Student: This site poses a mixed problem. Acidic helix residues call for polar or positively charged partners, greasy patches beside them want to be covered, and a nearby loop of small residues offers little to grip. The target is the pyruvate carboxyltransferase domain of 2-isopropylmalate synthase from Caulobacter sp., an enzyme of leucine biosynthesis, and the binder is a nanobody.
Target sequence: VVIFDTTMRDGEQSPGASMSHDEKLELAKILEEMGVDVIEAGFPIASNGDFEAVREIAKIVKNSTIAGLCRAHQVDIDRCAEALKGTQRGRIHVVIATSDLHMKHKLQMEPDAVIDVIARSVTHARNLRDDVEWSAEDATRSDRQFLRRAIETAIKAGATTINLPDTVGYTYPSEYADLFSWMTQNVEGADKVIFSTHCHNDLGLAVANSLAGVQGGARQIECAINGLGERAGNAALEEVVMALKVRGDKLPYETKIDTTHIT
Starting nanobody sequence: QVQLVESGGGLVQAGGSLRLSCAASGSIFSNGSMGWYRQAPGKQRELVATIIFGTLPIYADSVKGRFTISRDNAKNTVYLQMNSLKPEDTAVYYCRHYQKRYGEVYEYWGQGTQVTVSS

Folding the sequences together gives this model.
């Protein structure tokens, strides 16, 4: 199971939460030493400060993949690719909303237009990097057939990781597991990608949902140190990893995390 | 604003200990970072230890295992316990608070306290 830490991106989106440049660099080194597989280092288009942090982390981290978040727009993707030039292990992470509510009110786009944007943006990202993650914002409230179509579009365009977040902390374990099980069975090209969880803790279920997603077929877990994140936070990295270690009898999945560094 | 006042510096023999304190006055945000930097003569200021997100301590490699940072939110005070001090720890130690609110960066520094470690 791939451990994806988003402390420096999703975690920093908490009101008043912040780290200076030097603190981000030190945290990135700690995450690398722990054995975190993917470090989401920031959102490069958001500010010059975010761009510079991603760029400097990419230069110093050698044993973890460095990801930058992008909206599904060429300018964001180009900026992210520029920030990642210092590493051979860069990931471009593209996100767009797929729920009816968000497509209508946040994006103000029709579903077919969203599909066209997915195709163009993921293709553009793949032309810049071999490692491309695509996220369906608000996936747990998306129409399942539309979500299947969006995922298939992203896969055909070259995505290598498909993230299906519970953006508003809405789902519960059996429902989330079923989502991944259904997608692995029904999505054309599902065998060519890794499916990923991203759970918020508004109902206190983020870790349980993340583990259920893995049992349903996900092989990446997006999480944060101490569960830091928007509202009630993300799945806590330390809790996810400890659960996988302690319950190997029911969760026979491995990570590279050195649990002696967690305390 | 925010005003930071360091105390606890001084002269100590190698192998000794000191405890630095930094009291903050004014409005500080508990999720901002609070910590210690140092500057030796002729060198750039460097991070020593900081608490980010109000709870997570981070240490420079050169001080891991010897220094411990802690925070008392009720007193708005951060402490640096420095053990097993070495001559290379000699520097002016500065307290720093960093926060970002509404897109604006607020960075506050104390006046510094001298730490001198004799061999």
């Amino acid at each position: 199971v791939v451990i994806f830490d988003t402390t420096m991106r999703d975690g920093e989106q908490s009101p008043g939460a912040s780290m200076s440049h030097d603190e981000k660099l030190e945290l990135a080194k700690i995450l690398e030493e722990m054995g975190v597989d993917v470090i989401e280092a920031g959102f490069p288009i958001a500010s010059n400060g975010d761009f510079e942090a991603v760029r400097e982390i990419a230069k110093i981290v050698k044993n973890s993949t460095i990801a930058g978040l992008c909206r599904a727009h060429q300018v964001d993707i180009d900026r992210c690719a520029e920030a990642l030039k210092g590493t051979q292990r860069g990931r471009i992470h593209v996100v767009i909303a797929t729920s009816d509510l968000h497509m209508k009110h946040k994006l103000q786009m029709e579903p077919d237009a969203v599909i066209d944007v997915i195709a163009r943006s993921v293709t553009h990202a793949r032309n810049l990097r071999d490692d491309v993650e695509w996220s369906a914002e608000d996936a747990t409230r998306s129409d399942r057939q539309f979500l299947r179509r969006a995922i298939e579009t992203a896969i055909k365009a070259g995505a290598t990781t498909i993230n299906l977040p519970d953006t508003v902390g809405y789902t519960y374990p059996s429902e989330y597991a079923d989502l991944f099980s259904w997608m692995t069975q029904n999505v054309e090209g599902a065998d060519k990608v890794i499916f990923s969880t991203h759970c918020h803790n508004d109902l206190g279920l983020a870790v349980a949902n993340s583990l259920a997603g893995v049992q349903g077929g996900a092989r990446q877990i997006e999480c944060a140190i101490n569960g830091l994140g928007e509202r009630a936070g993300n799945a806590a990295l330390e809790e996810v990893v400890m659960a996988l270690k302690v319950r190997g009898d029911k969760l026979p999945y491995e990570t590279k995390i050195d649990t002696t560094h967690i305390t | 604003q925010v005003q930071l006042v360091e105390s606890g510096g001084g002269l100590v023999q190698a192998g000794g200990s000191l405890r630095l304190s930094c009291a903050a006055s004014g409005s500080i945000f508990s999720n901002g970072s609070m910590g210690w930097y140092r500057q030796a003569p002729g060198k750039q200021r460097e991070l020593v230890a900081t608490i980010i997100f109000g709870t997570l301590p981070i240490y420079a490699d050169s001080v891991k295992g010897r220094f411990t940072i802690s925070r008392d939110n009720a007193k708005n005070t951060v402490y640096l316990q420095m053990n097993s001090l070495k001559p290379e720890d000699t520097a002016v130690y500065y307290c720093r608070h960093y926060q970002k609110r509404y897109g604006e960066v607020y960075e506050y520094w104390g006046q510094g306290t001298q730490v001198t470690v004799s061999s």

Tutor: Numbering simply counts along each chain, not by an antibody scheme. Structures and binding outcomes here are all computed by models; none has been measured. Each round tests its changes on the running best, which at first is the starting nanobody.

Student: The first round combines p.Ser33Asn, p.Ile58Pro and p.Arg96Phe. In the binder, Ser33 (CDR1) hydrogen-bonds to the target's Glu23, Ile58 (CDR2) packs on the target's Glu26, Leu27 and Ile30, and Arg96 (CDR3) forms a salt bridge with Glu23 and a hydrogen bond to Ser20. Does the trio confer improved recognition of the target?

Tutor: No, predicted recognition worsens greatly, so the running best stands. The model finds no placement it trusts, leaving no new contacts to read. Phe96 cannot replace arginine's charge opposite Glu23, which may contribute, but the three changes aren't separated.

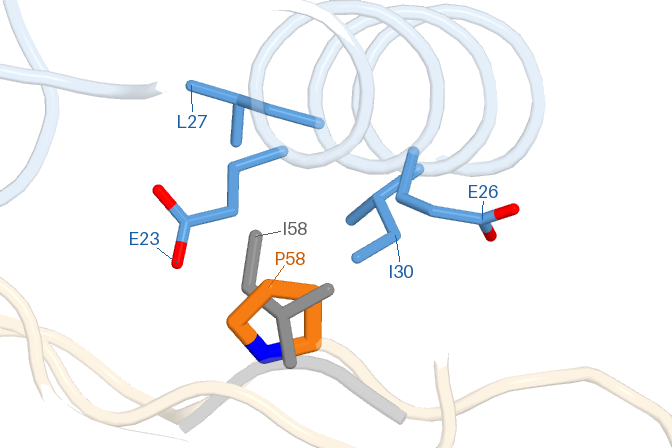
Close-up of p.Ile58Pro laid onto the earlier design's pose, with the old side chain gray, the new one orange and the target's Glu23, Glu26, Leu27 and Ile30 blue. Only one of the repeated predictions is pictured each time, with dashes for its possible hydrogen bonds; the discussion ignores those that don't recur across predictions.

Student: Next come p.Phe53Tyr and p.Ile58Leu, both in CDR2. Phe53 packs on the target's Thr7, Ala17, Met19 and Leu228; Ile58 covers Glu26, Leu27 and Ile30. Is binding lost with this pair?

Tutor: No, it's predicted to be preserved, with no gain to carry forward. Tyr53 keeps the old packing, reaches Gly11, Glu12 and Ser18, and hydrogen-bonds to the target's backbone at Thr7 and Glu12. Leu58 touches only Glu23 and Leu27. Perhaps the new polar contacts offset the reduced packing at 58.

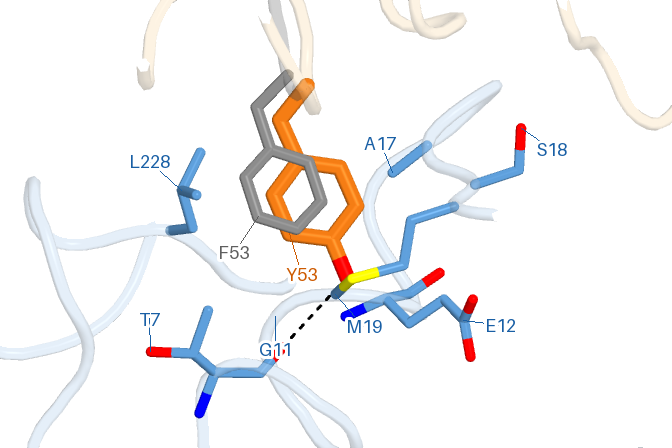
Close-up of p.Phe53Tyr with the target's Thr7, Gly11, Glu12, Ala17, Ser18, Met19 and Leu228.

Student: This round has p.Phe29Met, p.Ile52Thr and p.Arg96Tyr. Phe29 (CDR1) has no steady contact, Ile52 (CDR2) packs on the target's Met19 and Glu23, and Arg96 still pairs with Glu23 and Ser20. Is this variant going to bind the target worse?

Tutor: Yes, worse, by prediction, and the running best is unchanged. Met29 gains packing on Gly16, and Thr52 hydrogen-bonds to the backbone of Ser18 while keeping only Met19 as a packing partner. Tyr96 has just a faint touch on Ser20. Elsewhere, Ile58 loses Ile30, and Lys100's backbone loses its hydrogen bond to Ser18. The missing salt bridge to Glu23 is a likely cost, though not an isolated one.

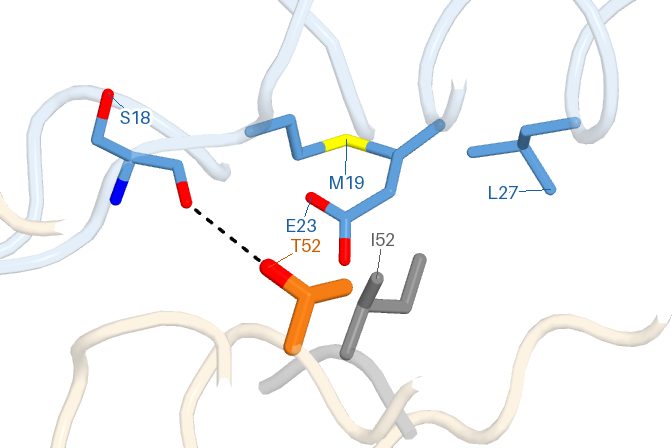
Close-up of p.Ile52Thr with the target's Ser18, Met19, Glu23 and Leu27.

Student: Now p.Ile52Val, p.Ile58Val and p.Tyr59Arg, all in CDR2. Ile52 and Ile58 make the packing contacts already described, while Tyr59 only grazes the target's Glu26. Quick question: does this set make the binder bind the target better?

Tutor: No, predicted binding stays about the same, and the set is not adopted. Val52 still packs on Met19 and Glu23, Val58 keeps Glu26 and Ile30 but drops Leu27, and Arg59 still only grazes Glu26. The binder's Tyr37 gains a hydrogen bond to Ser20 and packing on Asp22, and Leu47 gains Glu23. Valine is only slightly smaller than isoleucine, which may be why both swaps are tolerated.

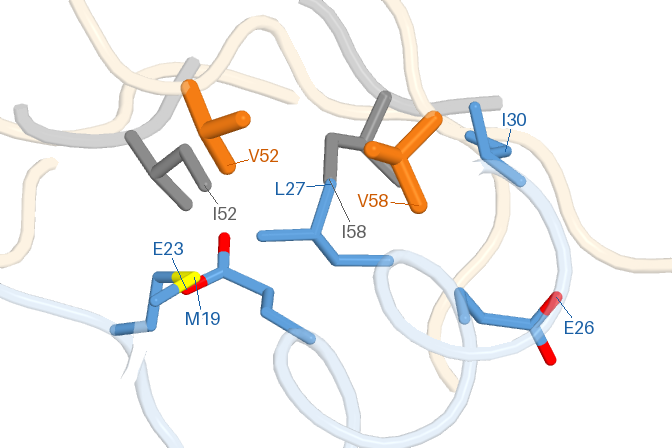
Close-up of p.Ile58Val and p.Ile52Val with the target's Met19, Glu23, Glu26, Leu27 and Ile30.

Student: Then p.Ile52Thr, p.Ile58Leu and p.Arg96Glu. The old residues pack on Met19 and Glu23, pack on Glu26, Leu27 and Ile30, and form the salt bridge with Glu23, respectively. I'd welcome your opinion on whether this pushes the binder's affinity up or down.

Tutor: Down, and far down, in the predictions; nothing is kept. No reliable pose emerges. Glu96 would set a negative charge near the target's Glu23, so repulsion is a plausible factor.

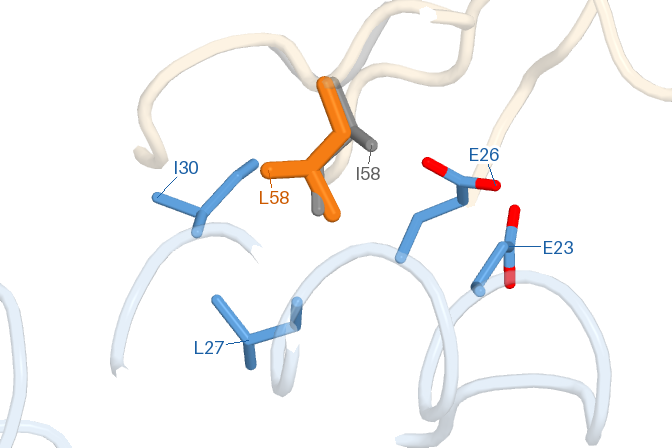
Close-up of p.Ile58Leu laid onto the earlier design's pose, with the target's Glu23, Glu26, Leu27 and Ile30.

Student: The following round is p.Gly32Met, p.Arg96Pro and p.Tyr98Phe. Gly32 (CDR1) lightly touches the target's Gly16, Arg96 pairs with Glu23 and Ser20, and Tyr98 (CDR3) packs on Ser18, Met19 and Ser20. Does the combination confer improved recognition?

Tutor: No, recognition is predicted to worsen, and the running best stays. The modelled pose is too uncertain to give contacts. Proline has no charge to offer Glu23, a possible reason, but again three changes share the result.

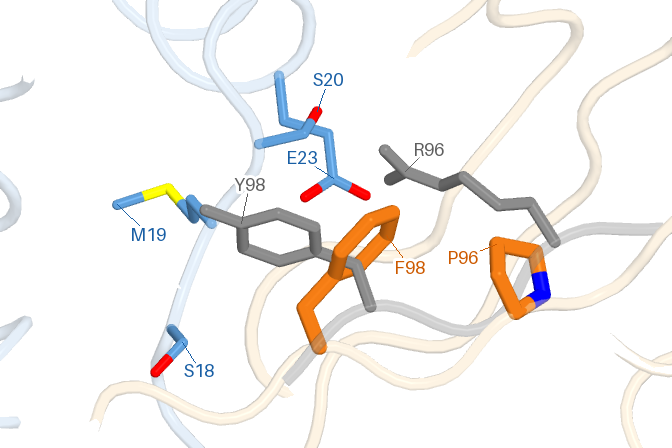
Close-up of p.Tyr98Phe and p.Arg96Pro with the target's Ser18, Met19, Ser20 and Glu23.

Student: Next, p.Gly32Phe with p.Gln99Glu. Gly32 has its slight touch on the target's Gly16, and Gln99 (CDR3) a similar one on Ser18. Is binding lost?

Tutor: Yes, predicted binding declines sharply, and neither change is kept. The new contacts can't be trusted. A large ring in place of glycine may crowd this spot, although the pair is untangled by no single change.

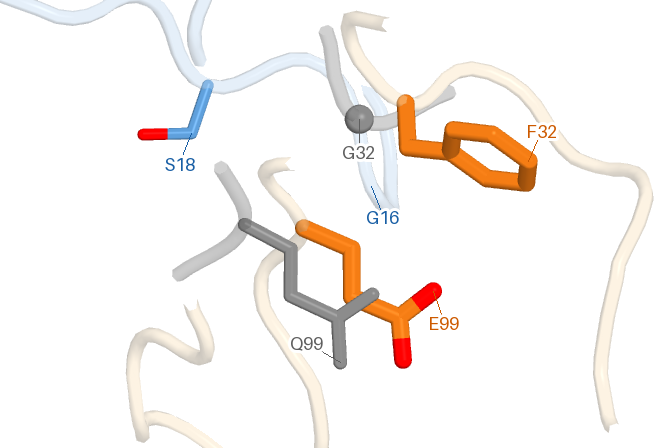
Close-up of p.Gly32Phe and p.Gln99Glu with the target's Gly16 and Ser18.

Student: Here are p.Asn31Phe and p.Thr50Arg. Asn31 (CDR1) packs on the target's Gly16 and Ala17; Thr50 (CDR2) hydrogen-bonds to and packs on Glu23. Is this variant going to bind the target worse?

Tutor: Yes, much worse, as modelled, so the running best holds. There is no dependable pose. Charge alone would favor Arg50 near Glu23, so size may be the trouble: both newcomers are far bulkier than what they replace.

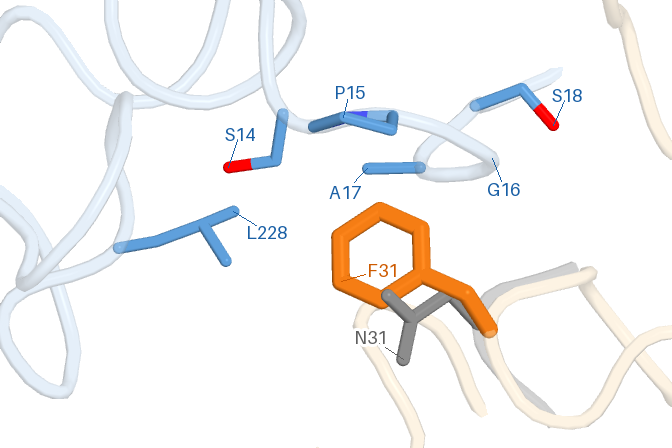
Close-up of p.Asn31Phe laid onto the earlier design's pose, with the target's Ser14, Pro15, Gly16, Ala17, Ser18 and Leu228.

Student: Now p.Asn31Leu, p.Ile52Ala and p.Phe53Tyr. Asn31 packs on Gly16 and Ala17, Ile52 on Met19 and Glu23, and Phe53 on Thr7, Ala17, Met19 and Leu228, all in the target. Does this trio make the binder bind better?

Tutor: No, it is predicted to bind much worse, and it is dropped. The model gives no firm placement. Ala52 is much smaller than isoleucine and probably covers Met19 poorly, but its share of the loss is unknown.

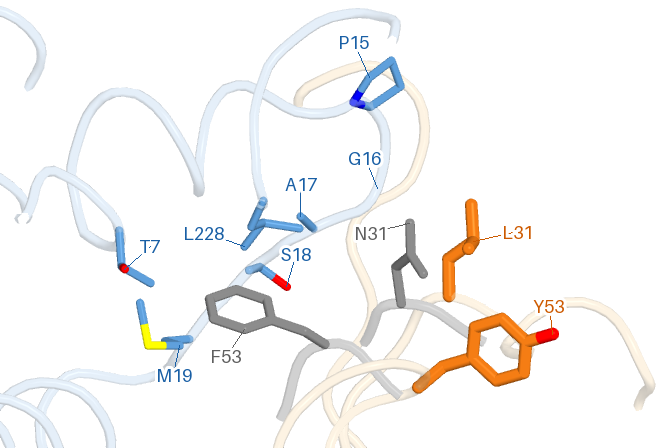
Close-up of p.Phe53Tyr and p.Asn31Leu laid onto the earlier design's pose, with the target's Thr7, Pro15, Gly16, Ala17, Ser18, Met19 and Leu228.

Student: This round has p.Asn31Gly, p.Gly32Ser and p.Thr55Arg. Asn31 packs on the target's Gly16 and Ala17, Gly32 skims Gly16, and Thr55 (CDR2) skims Asn226. Does affinity go up or down?

Tutor: Neither direction, it seems, from the predictions, so the running best is retained. Gly31 and Ser32 make only light contact with the same loop, and Arg55 lightly meets Asn226 and Leu228. Small residues at 31 and 32 appear to fit here, even with less packing.

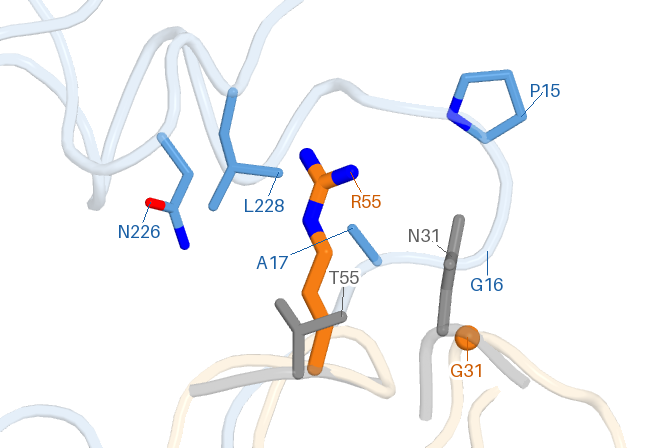
Close-up of p.Asn31Gly and p.Thr55Arg with the target's Pro15, Gly16, Ala17, Asn226 and Leu228.

Student: Then p.Asn31Tyr, p.Thr50Phe and p.Tyr98Lys. Asn31 packs on Gly16 and Ala17, Thr50 bonds to Glu23, and Tyr98 packs on Ser18, Met19 and Ser20 of the target. Does this confer improved recognition?

Tutor: No, predicted recognition worsens greatly, and no change carries over. Contacts can't be read with confidence. Bulky rings at both 31 and 50 may simply lack room, but Lys98 could also be involved.

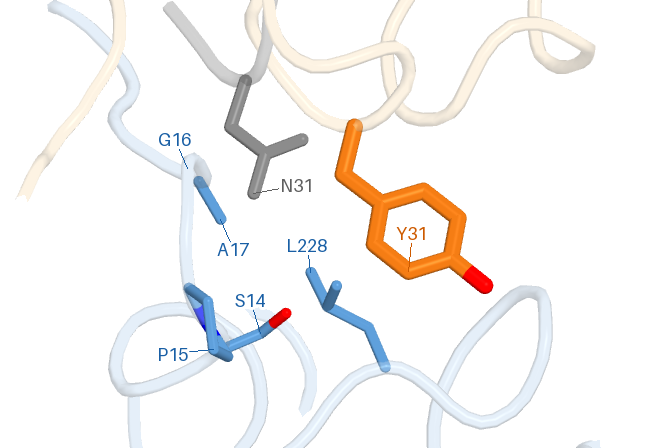
Close-up of p.Asn31Tyr with the target's Ser14, Pro15, Gly16, Ala17 and Leu228.

Student: Next are p.Leu56Phe, p.Tyr59Asn and p.Tyr98Leu. Leu56 (CDR2) packs on the target's Ile225, Tyr59 grazes Glu26, and Tyr98 covers Ser18, Met19 and Ser20. Is binding lost?

Tutor: No, it's predicted to be gained, and all three changes join the running best. Phe56 holds Ile225 and adds Leu27 and Ile30; Asn59 still grazes Glu26; Leu98 retains all three partners. Tyr37 gains a hydrogen bond to Ser20, and Leu47 packs on Asp22 and Glu23, while Lys100's backbone loses its bond to Ser18. The larger greasy surface of Phe56 plausibly helps, though it was not tested alone.

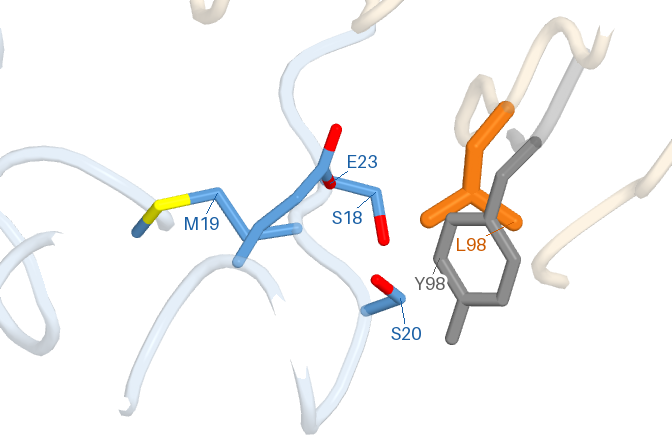
Close-up of p.Tyr98Leu with the target's Ser18, Met19, Ser20 and Glu23.

Student: On that new design come p.Phe53Met, p.Thr55Ser and p.Leu98Val. Phe53 packs on the target's Thr7, Ala17, Met19 and Leu228, Thr55 now hydrogen-bonds to Asn226, and Leu98 covers Ser18, Met19 and Ser20. Is this variant going to bind worse?

Tutor: Yes, worse, by prediction, and the running best keeps its residues. Met53 loses Met19 but meets Gly11, Ser55 preserves the bond to Asn226, and Val98 keeps only Ser18. Asn31 shifts its packing from Gly16 to Ala17. Shorter Val98 probably covers too little, but it shares the round with two other changes.

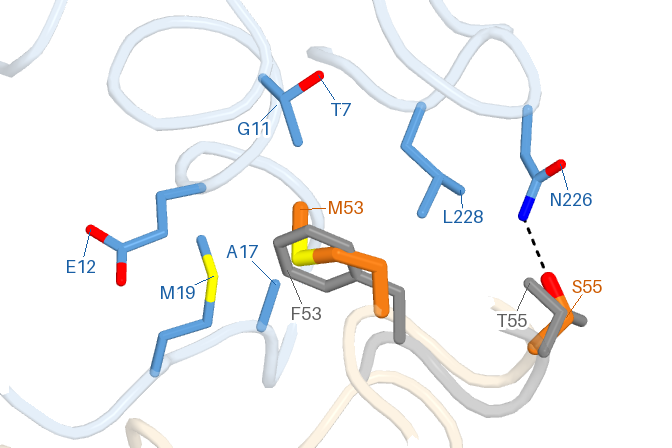
Close-up of p.Phe53Met and p.Thr55Ser with the target's Thr7, Gly11, Glu12, Ala17, Met19, Asn226 and Leu228.

Student: Now p.Leu98Arg with p.Gln99Glu. Leu98 packs on Ser18, Met19 and Ser20, and Gln99 lightly touches Gly16 and Ser18 of the target. Does this pair make the binder bind better?

Tutor: Yes, predicted binding goes up, and both changes are carried forward. Arg98 keeps the packing and adds a hydrogen bond to Ser18, while Glu99 touches the loop as lightly as before. Tyr37 gains a hydrogen bond to and packing on Asp22; Asn31 and Lys100 lose packing on Gly16. Arginine's long, polar-tipped side chain can both pack and hydrogen-bond, a likely advantage here.

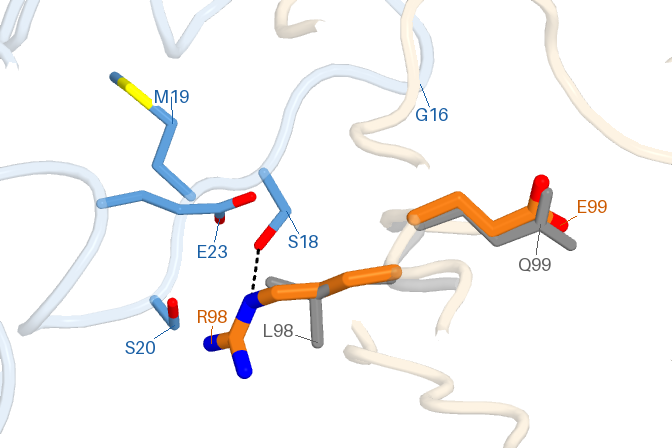
Close-up of p.Leu98Arg and p.Gln99Glu with the target's Gly16, Ser18, Met19, Ser20 and Glu23.

Student: The next pair is p.Gly32Thr and p.Phe53Tyr. Gly32 skims the target's Gly16, and Phe53 packs on Thr7, Ala17, Met19 and Leu228. Up or down for affinity?

Tutor: Down, in the predictions, so the running best remains. Thr32 still only skims Gly16, and Tyr53 retains the old packing and adds Gly11 and Glu12. However, Tyr37 loses both its hydrogen bond to and its packing on Asp22. That loss may outweigh the extra packing, though the contacts don't show which change causes it.

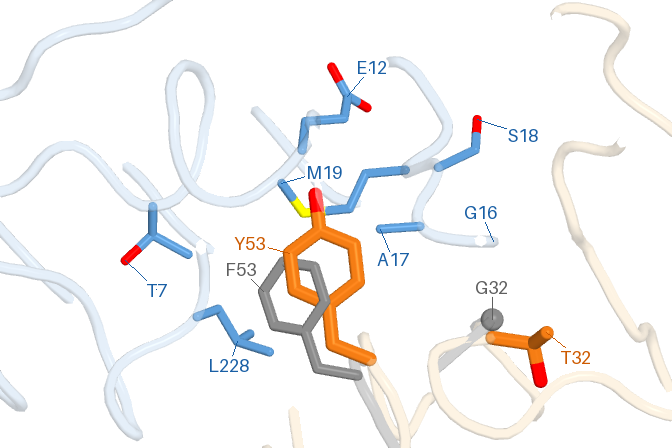
Close-up of p.Phe53Tyr and p.Gly32Thr with the target's Thr7, Glu12, Gly16, Ala17, Ser18, Met19 and Leu228.

Student: And p.Phe53Met with p.Thr55Gly? Phe53 has the same four packing partners, and Thr55 hydrogen-bonds to the target's Asn226. Does this confer improved recognition?

Tutor: Yes, predicted recognition improves, and the pair enters the running best. Met53 packs on Glu12, Ala17, Met19 and Leu228, trading Thr7 for Glu12. Gly55 has no steady contact, but the backbone of neighboring Gly54 now hydrogen-bonds to Asn226. That replacement bond may explain why losing threonine's is tolerated; the two changes remain unseparated.

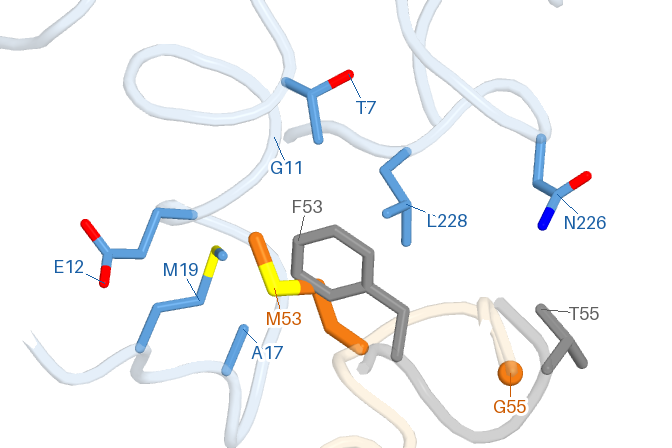
Close-up of p.Phe53Met and p.Thr55Gly with the target's Thr7, Gly11, Glu12, Ala17, Met19, Asn226 and Leu228.

Student: So that is the overall best, differing from the start by Met53, Gly55, Phe56, Asn59, Arg98 and Glu99.
Final nanobody sequence: QVQLVESGGGLVQAGGSLRLSCAASGSIFSNGSMGWYRQAPGKQRELVATIIMGGFPINADSVKGRFTISRDNAKNTVYLQMNSLKPEDTAVYYCRHREKRYGEVYEYWGQGTQVTVSS

Tutor: Yes, and it is predicted to bind far better than the starting nanobody.

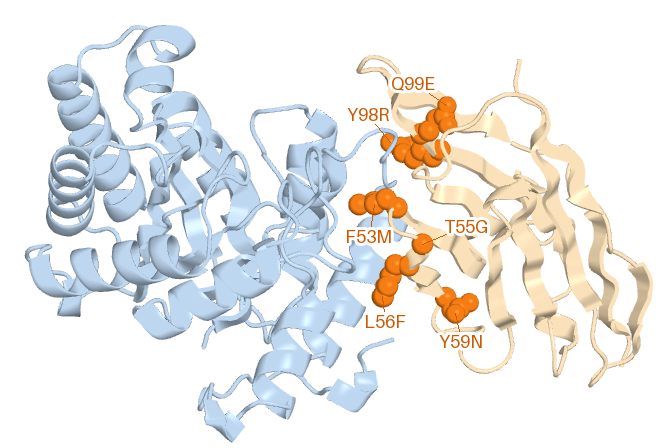
The whole final complex, with the target pale blue, the binder pale orange and the side chains that differ from the start shown as orange spheres.

Student: What does this target want from a binder?

Tutor: The predictions favor polar and positive groups around the target's Glu23: Ser33, Thr50 and Arg96 all engage it in the final model. Every round replacing Arg96 did worse, though always alongside other changes, so keeping it is the cautious choice. Bulky Arg or Phe at 50 also appeared only in much weaker combinations.

For the greasy patch, they favor a branched aliphatic residue at 52, where valine matched isoleucine but rounds with threonine or alanine fell behind. At 58, isoleucine or valine looks suitable, leucine gave mixed results, and proline appeared only in a poor trio. Phe56 spans Leu27, Ile30 and Ile225. Position 53 depends on its surroundings: methionine lost in one combination and won in another, and tyrosine never improved binding.

Beside the small-residue loop, the predictions favor compact residues at 31 and 32; large ones came only with losses. At 98, a side chain that packs and also hydrogen-bonds to Ser18, as arginine does, looks best, although lysine failed in a different combination. Near Asn226, a backbone hydrogen bond from Gly54 can stand in for the one from Thr55. Above all, avoid placing negative charge at 96, facing Glu23, or giving up coverage of Met19.